# Nanobody edits against a Sphingomonas YCII-related protein

The target is a YCII-related domain-containing protein from an unclassified Sphingomonas.

Target sequence: MRNYFCKYIPPRPDFMDTLTAEEAGLLMDQRAWQSDLFSRNVIVACGPVLDPTGSYGMAIYSIPESHDIAAITVLDPMVQAKIGHYEHFPLLELTACSGSHAAI

Starting nanobody, numbered sequentially along the chain: QVQLVESGGGLVQAGGSLRLSCAASGSFSSLFISGWYRQAPGKQRELVATIHMIGFLRYADSVKGRFTISRDNAKNTVYLQMNSLKPEDTAVYYCRHLFFGPDEFGPYWGQGTQVTVSS

Structure prediction before any mutation:
């Protein structure tokens, strides 16, 4: 297994401030897509990051080393609609608390 | 359902001031971004000012230094203080709230309030 820090980068710095109805619908599709990946243990954690220079989505993926992270993130409904893009960074190490996974 | 009620618009002479208010009511979990947008006749709606839940602010270049956005979290109300008004500021002003909810995500808009700045 290899872990990745992935950033979904919106097409503009004020994306959320200027969000259209179409873009809002696609963000709901993205949330549903990410929720499914989370339920399958493909995404370990995810959430929006509030950055004054441009907010972005973050997700930590855990996938087999034989798999291509870009082949997964291309399926993001936002990317399918050609809105924004991904950056992928392999994690050297992942340390996380068990608070959200206390039953494990 | 979320309802947004704008107030404080009207007619004012150039160089004057107005304060817009937008009160949010109804059932919602968190207001992520609140703000003001305006639309002049024949133009697209444009961002005027926004305030984010973590407190950072964004302004259109055309209003920087003249307009101030603020928020009263206890009243779920966002304000726009408009000083040194110009005829170019004449528009319908809309408030907008963006929130996150488990089954909802998207902007809610007010009905709009007219601001007219006479020369």

Every structure and outcome here is a computer prediction, with no laboratory measurement behind it.

## CDR1 and CDR2 around target Met16, Asp17 and Pro52

The first variant, I33Y, ranks worse than the starting sequence, which serves as the working design. Ile33 in CDR1 rests against target Met16 and Asp17, whereas the tyrosine version has no reliably predicted binding pose. A plausible reading is that the long, rigid phenol needs more room than this spot offers.

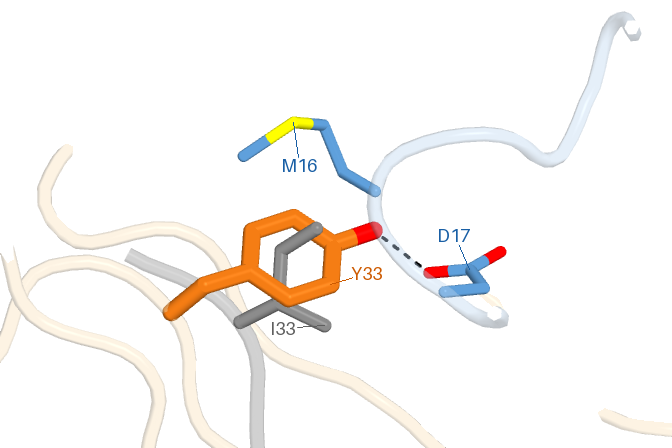
I33Y beside target Met16 and Asp17, with the old side chain in gray, the new one in orange and target residues in blue. In every panel, a dashed line is a polar contact in that particular model; a bond that most other predictions lack is treated as absent in the text.

Going smaller with I33A also gives weaker predicted binding. The complex is again too uncertain to read, but a lone methyl group probably cannot cover target Met16 and Asp17 as isoleucine does. Together with the tyrosine result, this suggests a preference for a medium-sized side chain. Ile33 stays.

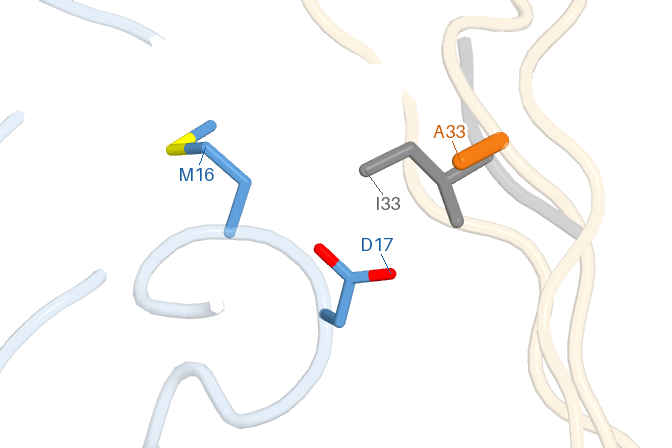
I33A laid onto the working design's pose, with target Met16 and Asp17.

F56G, in CDR2, is a large predicted loss. The binder's Phe56 lies against target Pro52, a favorable pairing in which an aromatic face meets the slightly polarized C–H groups of a proline ring. Glycine removes that face and loosens the backbone, and either effect could explain why the variant finds no convincing placement.

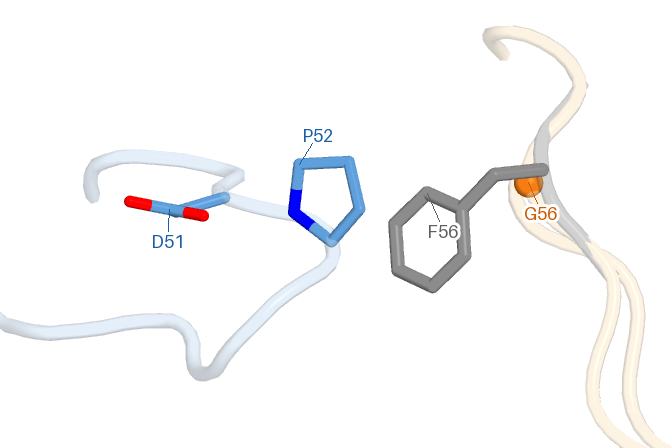
F56G superimposed on the working design's pose, near target Asp51 and Pro52.

Two positions along, R58T is predicted to diminish binding. The binder's Arg58 leans on target Asp14 and Asp17 and forms a salt bridge with the latter, a natural match for an acidic patch. The variant yields no dependable contacts, though a short, neutral threonine would be expected to lose both the reach and the charge pairing.

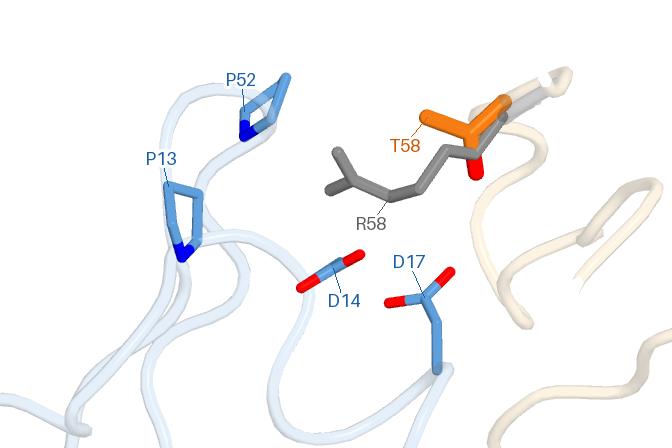
R58T overlaid on the working design's pose, with target Pro13, Asp14, Asp17 and Pro52.

Back in CDR1, F32Y leaves predicted binding essentially unchanged. The binder's Phe32 touches target Met16 and Leu50, and tyrosine touches the same residues. The shared ring seems to do the work against these nonpolar side chains, with the hydroxyl tolerated but adding nothing evident. The working design keeps Phe32.

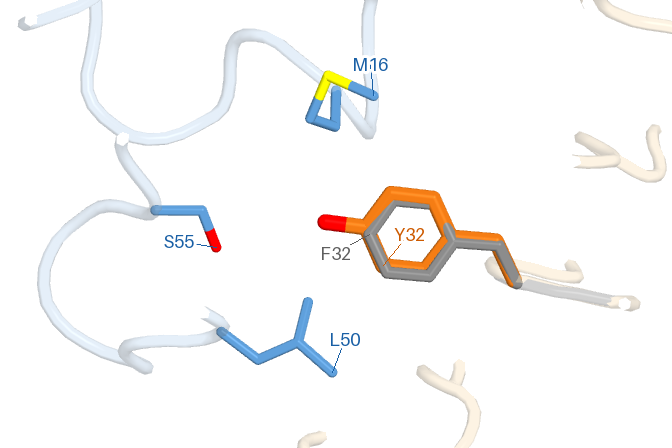
F32Y with target Met16, Leu50 and Ser55.

## CDR3 and the target's acidic patch

F105W, in CDR3, ranks worse. The binder's Phe105 sits against a hydrophobic cluster of target Met16, Leu27 and Met28, and with tryptophan the nanobody can no longer be placed with confidence. Both side chains are aromatic and largely nonpolar, so the size or shape of the indole is the likelier problem.

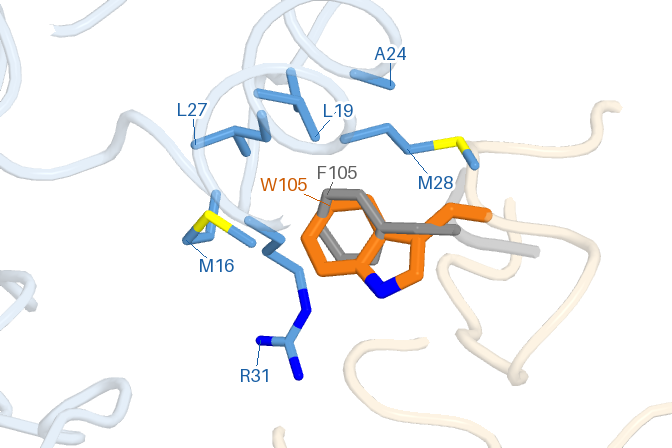
F105W among target Met16, Leu19, Ala24, Leu27, Met28 and Arg31.

With R58K in CDR2, predicted binding is weaker. Lysine keeps the positive charge that the binder's Arg58 presents to target Asp14 and Asp17, yet no trustworthy pose emerges. Charge alone therefore appears insufficient. Arginine's flat guanidinium group reaches farther and offers more hydrogen-bond donors to a carboxylate than lysine's amine does.

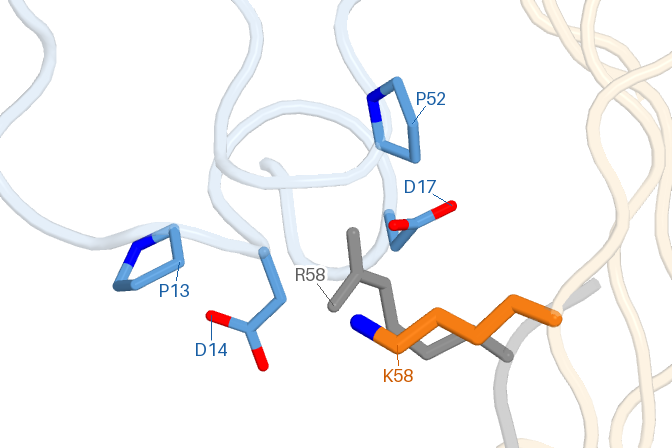
R58K alongside target Pro13, Asp14, Asp17 and Pro52.

F100V brings a predicted loss. Phe100 in CDR3 reaches Pro48 on a strand of the target, while the valine variant's position is too uncertain to assign contacts. Valine is still hydrophobic, but it is short and branches close to the backbone, so it probably cannot span the distance that the ring covers.

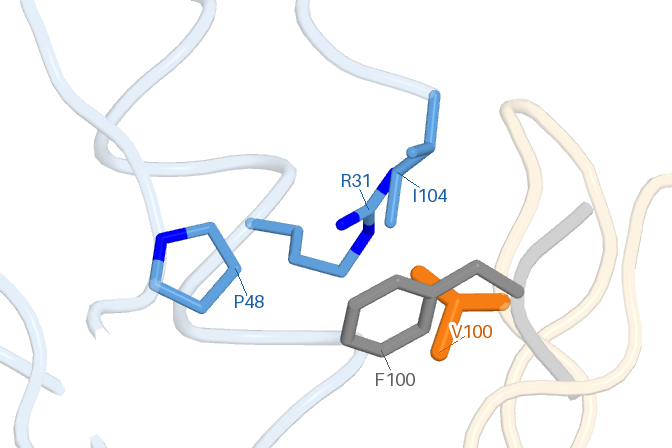
F100V with target Arg31, Pro48 and Ile104.

R58H ranks far worse, and the binder's Arg58 is retained. No credible pose shows what replaces the salt bridge to target Asp17. Histidine is shorter than arginine and mostly uncharged at neutral pH, and its stiff ring may also fit awkwardly. Threonine, lysine and histidine together suggest that this site needs arginine's combination of length, charge and geometry.

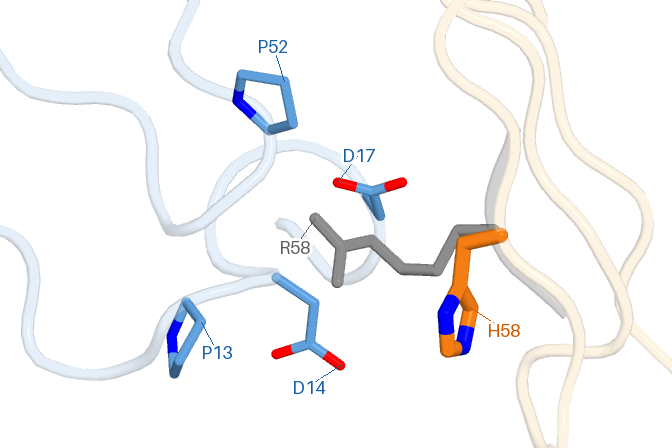
R58H placed on the working design's pose, beside target Pro13, Asp14, Asp17 and Pro52.

P107F, at the end of CDR3, is predicted to boost binding. The binder's Pro107 only grazes target Leu19 and Ala24, whereas phenylalanine settles against Leu19, Thr20 and Ala21, where a target loop runs into a helix. The gain plausibly comes from covering surface that proline leaves open, although removing proline also frees the backbone. Elsewhere, the binder's Ile33 loses contact with target Asp17. This variant becomes the working design.

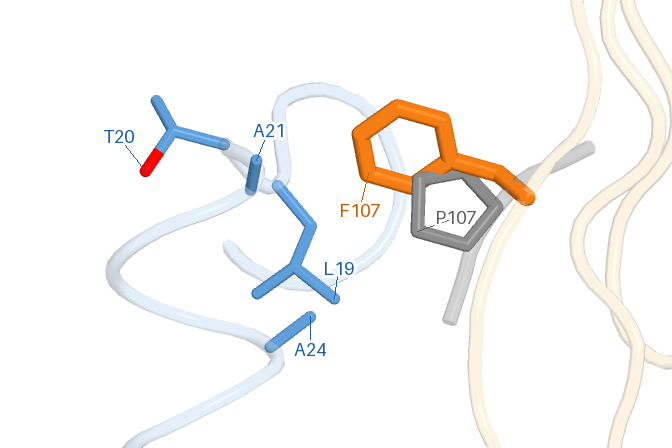
P107F next to target Leu19, Thr20, Ala21 and Ala24.

## The target loop from Leu50 to Pro52

Added on top of P107F, F56N makes predicted binding much weaker. In this working design, the binder's Phe56 covers target Asp51 as well as Pro52. Asparagine could in principle donate a hydrogen bond to the aspartate, but the variant has no well-defined binding mode. A small polar amide seems a poor substitute for a broad ring.

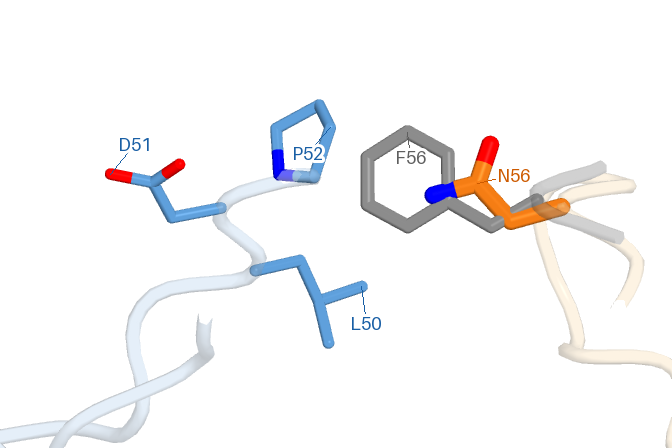
F56N by target Leu50, Asp51 and Pro52.

The CDR2 edit I54L ranks about level with the working design. Either isomer contacts target Leu50. Around that same target residue, the binder's His52 gains a contact and its Phe32 loses one, so the packing appears to shuffle without a net benefit. The edit is not carried forward.

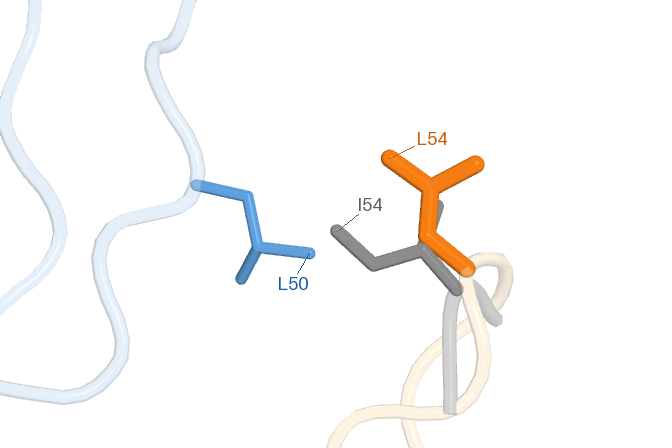
I54L and target Leu50.

F32T is predicted to diminish binding. The binder's Phe32 spans target Met16 and Leu50, while threonine makes no consistent contact with the target. A new contact between the binder's Thr50 and target Asp17 evidently does not compensate. Since tyrosine is tolerated here, position 32 seems to need the reach and surface of an aromatic ring.

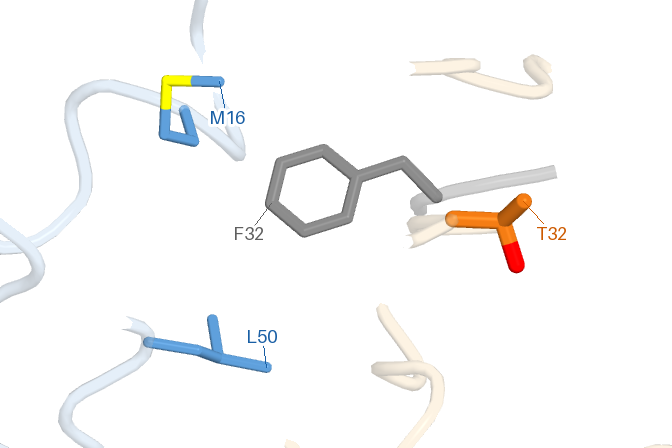
F32T shown with target Met16 and Leu50.

A large predicted loss follows from F56K. Lysine might look like a partner for target Asp51, but it gives up the ring that lies on Asp51 and Pro52, and the resulting complex is unreliable. Glycine, asparagine and lysine all fare badly, which points to ring packing as the important feature of the binder's Phe56. The working design still carries only P107F.

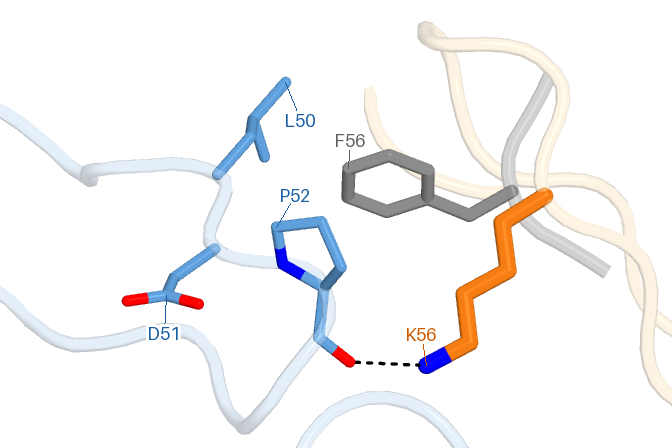
F56K near target Leu50, Asp51 and Pro52.

## CDR3 and CDR1 around target Met16

With F100W, predicted binding is much stronger. In the working design, the binder's Phe100 contacts only target Arg31, whereas tryptophan reaches Met16, Arg31 and Pro48 together. The larger indole probably fills the space between them, and its electron-rich face is well suited to lying against arginine. That reading also fits the loss with the smaller valine.

The rest of the interface adjusts too. The binder's Leu47 picks up target Thr18 and its Thr50 packs against target Asp17, while its Phe105 lets go of target Met16 and Leu19. The working design is now F100W+P107F.

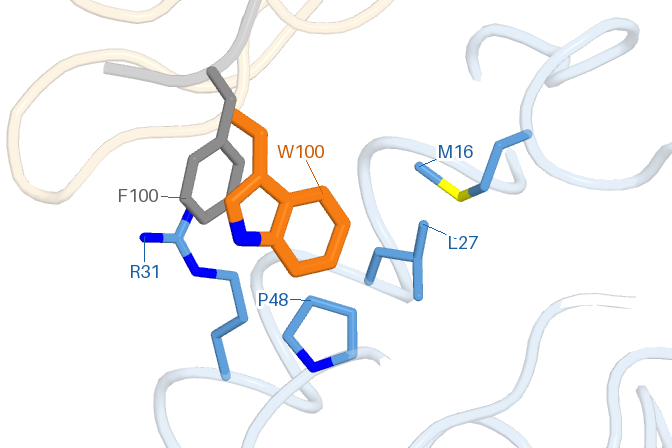
F100W amid target Met16, Leu27, Arg31 and Pro48.

I33Q ranks far worse than this working design and is dropped. The binder's Ile33 provides nonpolar contact with target Met16, while glutamine instead touches and hydrogen-bonds to target Asp17. Meanwhile, the binder's His52 loses its hydrogen bond to that aspartate, its Arg96 loses one to the same residue's backbone, and its Leu47 parts from target Thr18.

Added contacts from binder Tyr37 to target Asp17 and from binder Phe107 to target Leu19 do not make up the difference. The likely lesson is that a new hydrogen bond can be costly when it sacrifices hydrophobic packing and competes for a group that already has good partners.

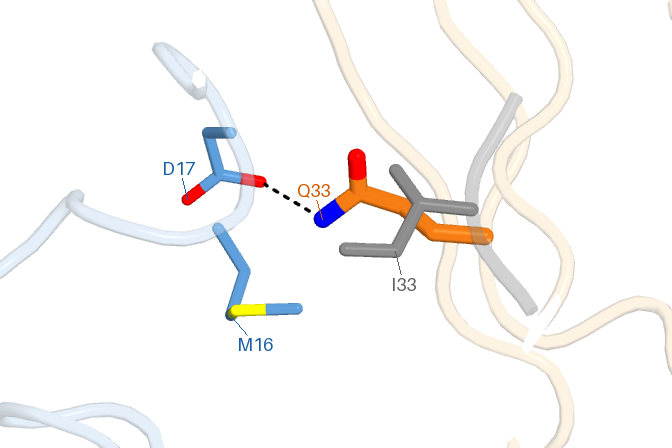
I33Q with target Met16 and Asp17.

## What this target wants from a binder

The best design overall is F100W+P107F. It ranks far better than the starting nanobody, and its interface is predicted with moderate confidence.

Final sequence: QVQLVESGGGLVQAGGSLRLSCAASGSFSSLFISGWYRQAPGKQRELVATIHMIGFLRYADSVKGRFTISRDNAKNTVYLQMNSLKPEDTAVYYCRHLFWGPDEFGFYWGQGTQVTVSS

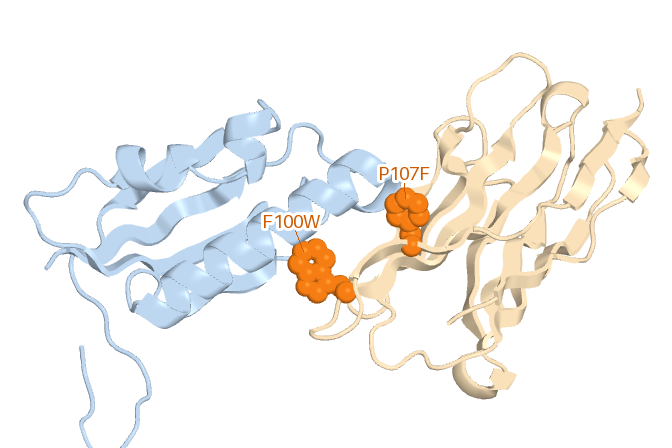
The whole final complex, with the target in pale blue, the binder in pale orange and the side chains changed by F100W+P107F as orange spheres.

The predictions favor a binder that surrounds target Met16 with hydrophobic side chains and supplies target Asp17 with well-placed polar partners. On the polar side, the binder's Arg58 makes the salt bridge, Thr50 and His52 add hydrogen bonds, and Tyr37 and Arg96 hold the nearby target backbone. Of these, only position 58 is varied, and arginine beats every replacement tried, including lysine.

Around target Met16, the preferred binder residues are an aromatic at 32, either phenylalanine or tyrosine, and a medium-sized aliphatic at 33, with the untested Leu98 also in contact. Along the target's Leu50 to Pro52 loop, binder position 54 accepts isoleucine or leucine, while 56 strongly favors phenylalanine over glycine and the polar residues tried.

The predicted gains come from CDR3, where larger aromatics reach more of the target. The binder's Trp100 bridges target Met16, Arg31 and Pro48, and its Phe107 covers target Thr20 and Ala21. Size still has to suit each site: binder position 105, which ends up against target Ala24, Leu27 and Met28, does better with phenylalanine than with tryptophan.

The predictions argue against removing the binder's rings at 32, 56 or 100, making position 33 much larger, much smaller or polar, and disturbing the hydrogen bonds already arranged around target Asp17.